# Fitting a minibinder to the lipoprotein LpqN

A phenylalanine sits on a beta strand of LpqN, a lipoprotein from Micromonospora, with methionine, leucine and valine side chains nearby. This greasy patch, bordered by a helix and an outer strand, was the site for a 68-residue minibinder.

The target sequence, possibly one domain of the protein: MEALADLELTVRRTDPSPPAGRPAAACLFEMRTKTGYEANLRVEASTPETVEEARQLYRGTRGATGMNPAGAVTGVGEEAEAFTKQSTPGFKYAEYMVHARTGNLVVKVWLAVGGESYVPTSTLAAKALAVVRATQSAVPTA

The starting binder: MRRRRGMSEEEFEEYMEYMRENLEEVVKRMSKMPPEEREIVAAIILVFFEEFGSEEVRELFEELEARL

All structures and outcomes here were predicted by a model, and none was measured.

The binder's second helix lay across the target's Phe29 and its neighbors, while the first reached the target's Val11 and Pro16. A script chose the changes, always in the binder, and each variant was compared with the working design, the best up to that point.

## Round 1: Glu36→Gln/Val41→Met

Both positions lay in the second helix. Glu36 had no steady contact, and Val41 rested on the target's Ala25. Predicted affinity rose, and the variant became the working design.

Met41 reached the target's Pro16, Ala25, Ala26 and Cys27, while Gln36 grazed its Thr47. The longer, flexible methionine may have filled space that valine could not, though the two changes share the credit.

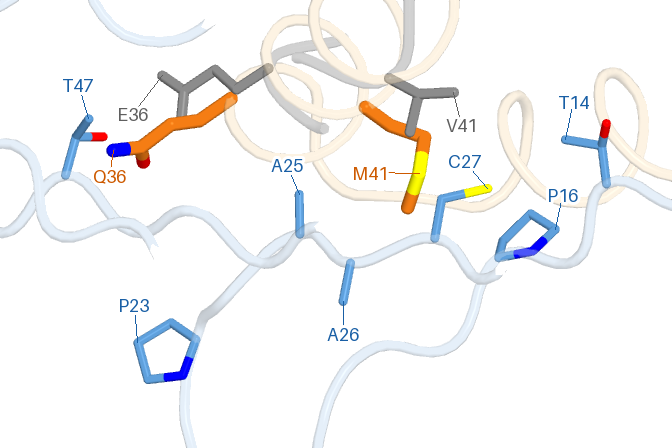
Val41→Met/Glu36→Gln near the target's Pro16, Ala25, Cys27 and Thr47, with old side chains in gray, new ones in orange and target residues in blue. Throughout, dashed lines are the polar contacts of just the one model drawn; some don't hold up in repeat predictions, and the text doesn't count them.

## Round 2: Tyr15→Ala

In the first helix, Tyr15 leaned on the target's Thr10 and hydrogen-bonded to the backbone of its Val11. Removing the ring was predicted to be harmless, but without a gain it was not kept.

Ala15 made no steady contact. The binder's Arg4 picked up a hydrogen bond to the target's Thr10, perhaps offsetting the loss.

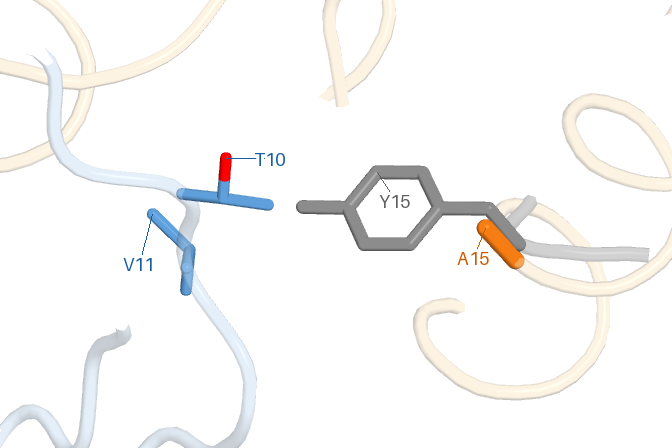
Tyr15→Ala beside the target's Thr10 and Val11.

## Round 3: Leu23→Gln

Leu23, also in the first helix, only brushed the target's Thr14. The change was predicted to impair binding severely and was dropped.

The binder shifted, Gln23 just reached the target's Val11, and the binder's Tyr15 and Tyr18 lost their hydrogen bonds to the outer strand. So light a contact hardly explains the damage. Leucine may have helped hold the two helices in position.

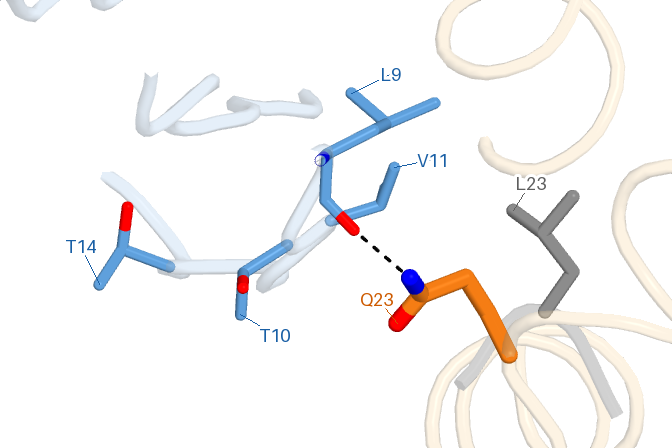
Leu23→Gln with the target's Leu9, Thr10, Val11 and Thr14.

## Round 4: Phe48→Glu/Phe52→Trp

In the second helix, Phe48 covered the target's Val11, Phe29, Met31 and Leu41, and Phe52 met its Leu9, Met31, Leu41 and Val131. By the model, this variant was far less likely to bind, and it was discarded.

It could not be placed on the target with confidence. Burying a carboxylate among nonpolar residues is costly, and tryptophan might have crowded the site, so either could be responsible.

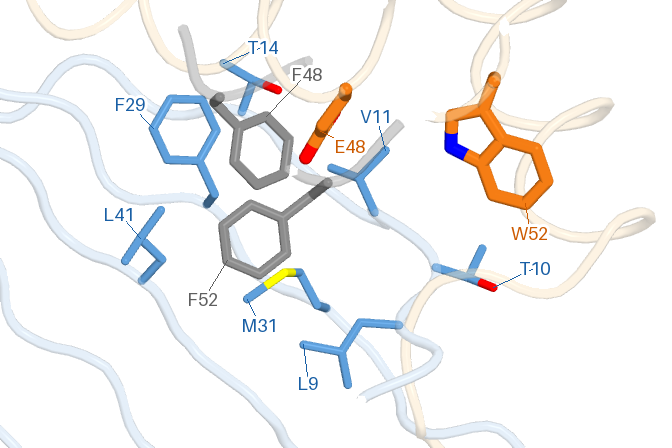
Phe48→Glu/Phe52→Trp laid onto the earlier design's pose, near the target's Leu9, Val11, Phe29, Met31 and Leu41.

## Round 5: Ala43→Gly/Phe48→Leu

Ala43 sat against the target's Ala138 and Val139, and Phe48 occupied the greasy patch. Predicted affinity fell sharply, so both original residues stayed.

Gly43 kept only a faint contact with the target's Ala138. Leu48 touched the target's Phe29, Leu41 and Val43 but missed Val11 and Met31. Leucine may have been too small, or glycine may have loosened the helix.

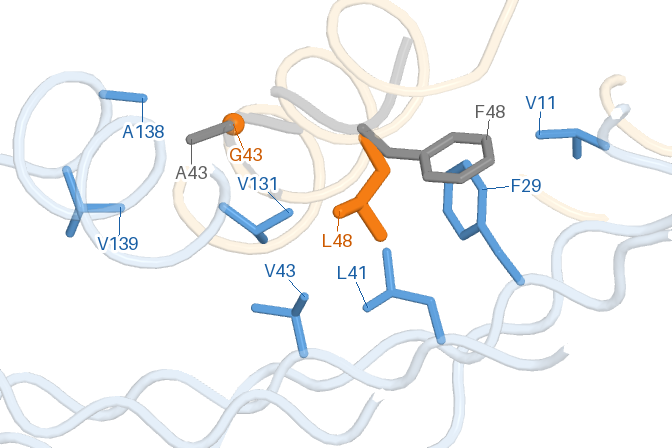
Phe48→Leu/Ala43→Gly with the target's Val11, Phe29, Leu41, Val43, Ala138 and Val139.

## Round 6: Ile44→Asp

Midway along the second helix, Ile44 nestled against the target's Ala25, Phe29 and Val43. Aspartate was predicted to be very harmful and was rejected.

The model found no reliable placement for the binder. This single change pointed to a need for nonpolar packing, since those target side chains offer a buried charge nothing to replace the water it gives up.

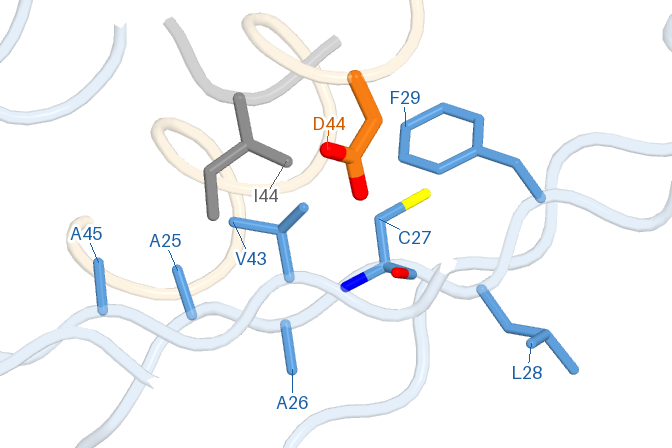
Ile44→Asp laid onto the earlier design's pose, facing the target's Ala25, Cys27, Phe29 and Val43.

## Round 7: Phe52→Leu

At the far end of the second helix's contact face, Phe52 touched the target's Leu9, Met31, Leu41 and Val131. Leucine was predicted to improve binding and joined the working design.

Leu52 contacted only the target's Leu9. However, the binder's Phe48 now reached the target's Leu4, and its Asn22 and Leu23 engaged the target's Thr14. A smaller side chain may have let both helices settle more comfortably.

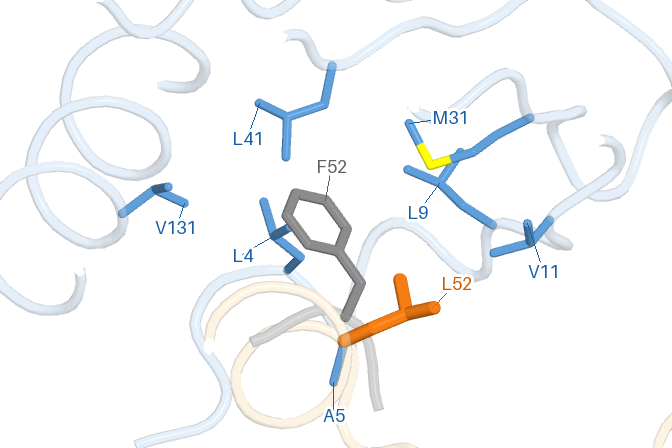
Phe52→Leu among the target's Leu4, Leu9, Val11, Met31, Leu41 and Val131.

## Round 8: Met19→Gln

From the first helix, Met19 lay against the target's Val11. With glutamine the design was more likely to bind, by the model, and the change was carried forward.

Gln19 hydrogen-bonded to the backbone of the target's Arg12, while the binder's Tyr18 lost its own bond there. The binder's Leu52 took up contact with the target's Val11. An amide plausibly suits this spot because a strand's exposed edge has backbone groups free to pair.

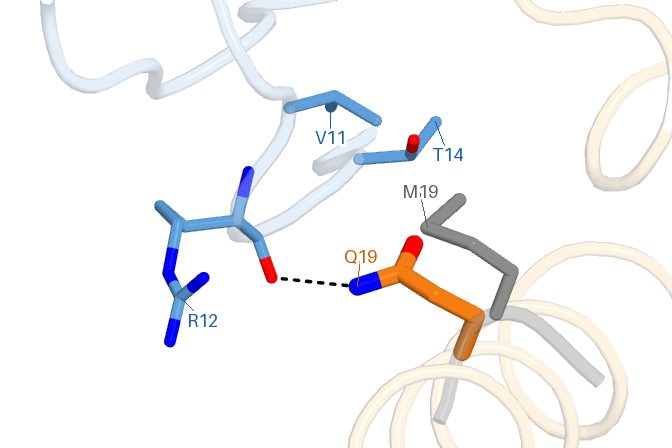
Met19→Gln alongside the target's Val11, Arg12 and Thr14.

## Round 9: Glu39→Lys

Early in the second helix, Glu39 rested on the target's Pro140. Reversing the charge left predicted affinity about level, and glutamate stayed.

Lys39 had no steady partner, and the binder's Gln19 moved its hydrogen bond to the backbone of the target's Val11. The proline contact apparently contributed little.

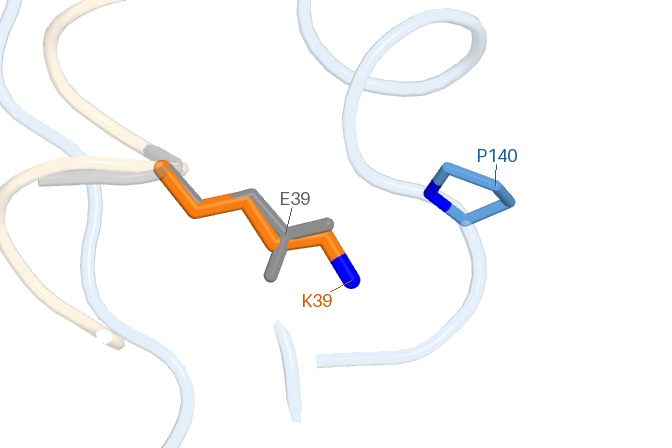
Glu39→Lys next to the target's Pro140.

## Round 10: Arg5→Glu

Arg5, in a loop near the binder's N-terminus, had no lasting contact with the target. The swap was predicted to be harmless, and the working design stood.

Glu5 found no partner either, which is probably why the charge made no difference.

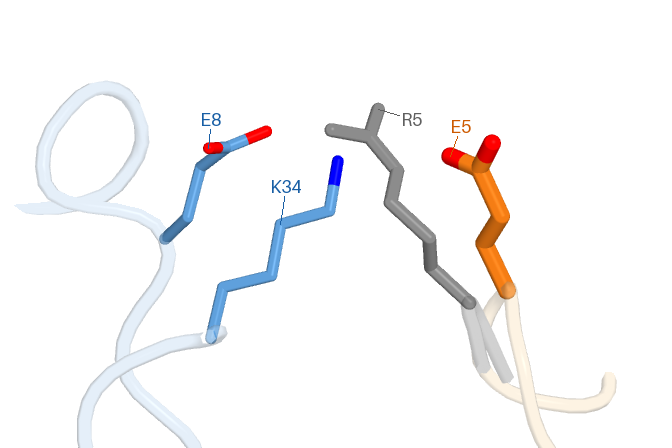
Arg5→Glu shown with the target's Glu8 and Lys34.

## Round 11: Glu51→Arg

Glu51, late in the second helix, touched the target's Met1, Leu4 and Ala134. Its backbone hydrogen-bonded with that of target residues 3 to 5, and its side chain with the backbone of Ala3. Predicted affinity barely moved, so arginine was not adopted.

Arg51 still lay on the target's Leu4 and Ala134 and kept the backbone bond to Ala5. The nonpolar stem common to both residues may have mattered more than their charge.

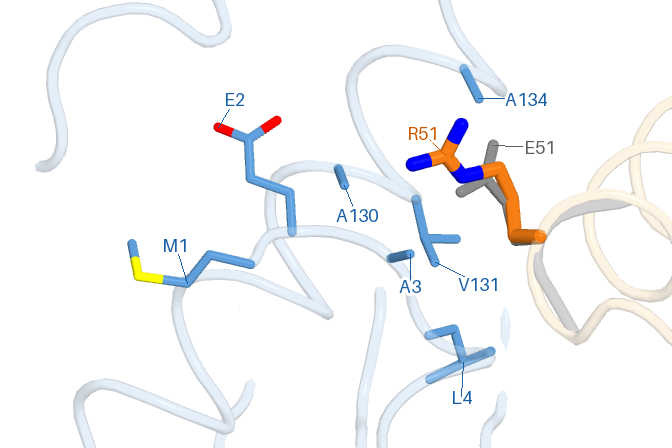
Glu51→Arg near the target's Met1, Ala3, Leu4 and Ala134.

## Round 12: Phe48→Lys/Glu51→Asp

Phe48 spanned the target's Leu4, Val11, Phe29, Met31 and Leu41, while Glu51 held the target's N-terminus. Together the changes were predicted to impair binding greatly, and neither was kept.

Lys48 retained only the target's Phe29 and Leu41, and Asp51 scarcely reached its Val131. A charge in the greasy patch was a likely cause, but the shorter aspartate could also have contributed.

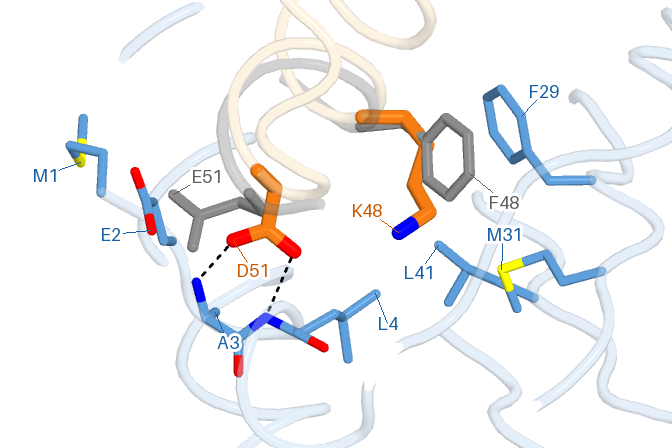
Glu51→Asp/Phe48→Lys with the target's Met1, Leu4, Phe29, Met31 and Leu41.

## Round 13: Gln36→Pro

By now Gln36, near the start of the second helix, hydrogen-bonded to both the side chain and backbone of the target's Thr47. Proline brought a steep fall in predicted affinity and was set aside.

Pro36 met the target's Pro23 instead, and the binder's Tyr15, Gln19 and Asn22 lost their bonds to the outer strand. Proline cannot donate hydrogen bonds, and its rigid ring may also have changed how the binder sat.

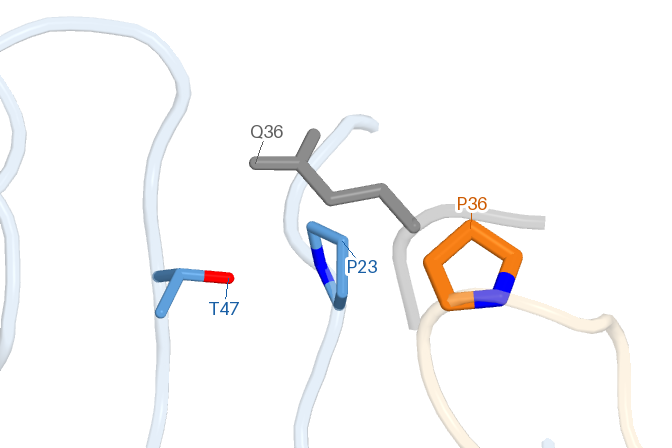
Gln36→Pro with the target's Pro23 and Thr47.

## Round 14: Met41→Tyr

Met41 stretched across the target's Pro16, Ala25, Ala26 and Cys27. The model rated the tyrosine variant much less likely to bind, so methionine remained.

Tyr41 touched only the target's Ala25 and Cys27, and the binder's Gln36 and Ile40 came away from the target's Thr47. The stiff ring probably fitted poorly where methionine could bend.

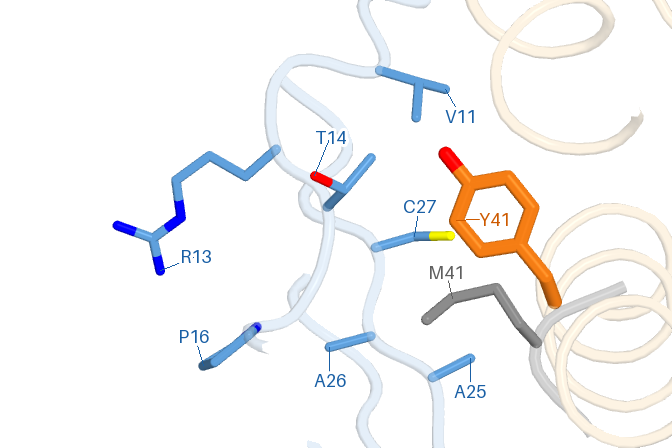
Met41→Tyr by the target's Pro16, Ala25, Ala26 and Cys27.

## Round 15: Arg29→Tyr

In the first helix, Arg29 formed a salt bridge with the target's Asp15 and both touched its Pro16 and hydrogen-bonded to that backbone. Tyrosine was predicted to be neither helpful nor harmful and was not retained.

Tyr29 lay against the target's Pro16 and Pro18. Aromatic rings pair well with proline, which may have made up for the lost polar contacts.

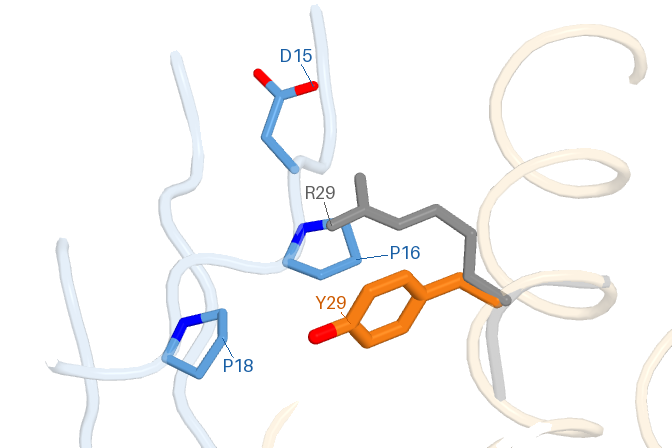
Arg29→Tyr beside the target's Asp15, Pro16 and Pro18.

## Round 16: Tyr15→Trp/Glu51→Gln

Tyr15 lay on the target's Thr10 and Val11, bonding to the valine's backbone, and Glu51 gripped the target's N-terminus. Predicted affinity held roughly steady, leaving the working design as it was.

Trp15 reproduced the tyrosine's contacts. Gln51 kept the backbone bonds and the packing on the target's Leu4 and Ala134, so both replacements seemed to do their predecessors' jobs.

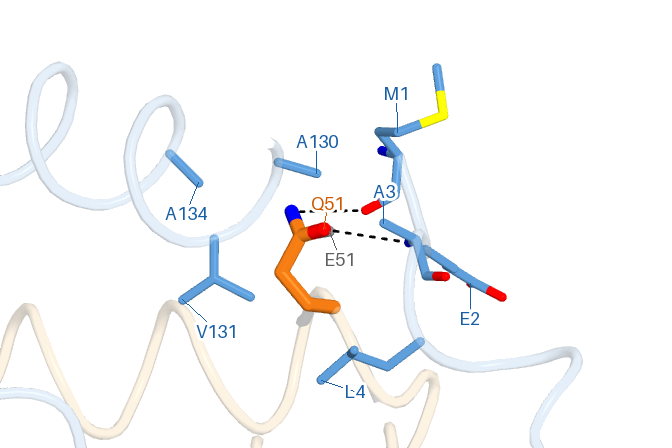
Glu51→Gln near the target's Met1, Ala3, Leu4 and Ala134.

## The final design

The best design came from round 8 and carried Met19→Gln/Glu36→Gln/Val41→Met/Phe52→Leu. By the model, it was far more likely to bind than the starting binder, and its interface was predicted with confidence.

The final sequence: MRRRRGMSEEEFEEYMEYQRENLEEVVKRMSKMPPQEREIMAAIILVFFEELGSEEVRELFEELEARL

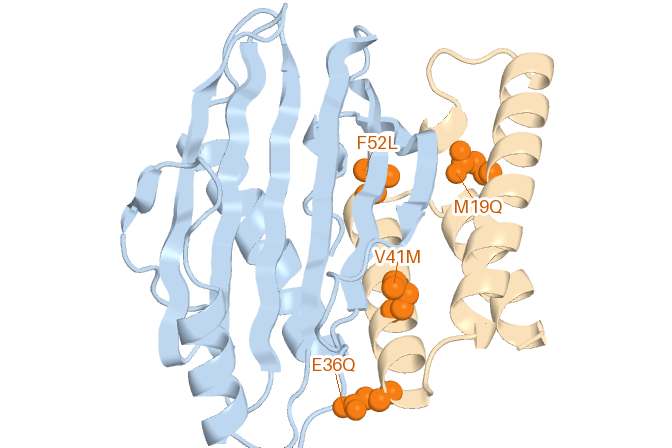
The final complex, with the target in pale blue, the binder in pale orange and the side chains that differ from the start as orange spheres.

## What this target wants

The predictions favor a nonpolar core on the binder's second helix, with Ile44 and Phe48 over the target's Phe29 and Ile40 and Ile45 alongside. The evidence is most direct for Ile44. Every variant lacking Phe48 fared far worse, but each carried a second change. Around this core, they favor flexible methionine at binder position 41 and leucine over phenylalanine at 52.

At the margins, the model prefers amides: the binder's Gln19 against the outer strand's backbone and its Gln36 at the target's Thr47. The binder's Leu23 is worth keeping despite its modest contact. Binder positions 5, 15, 29 and 39 accepted the replacements tried, and 51 accepted long polar side chains of either charge or none.

The predictions argue against charge in the core, a bulky ring at binder position 41, proline at 36 and a polar residue such as glutamine at 23.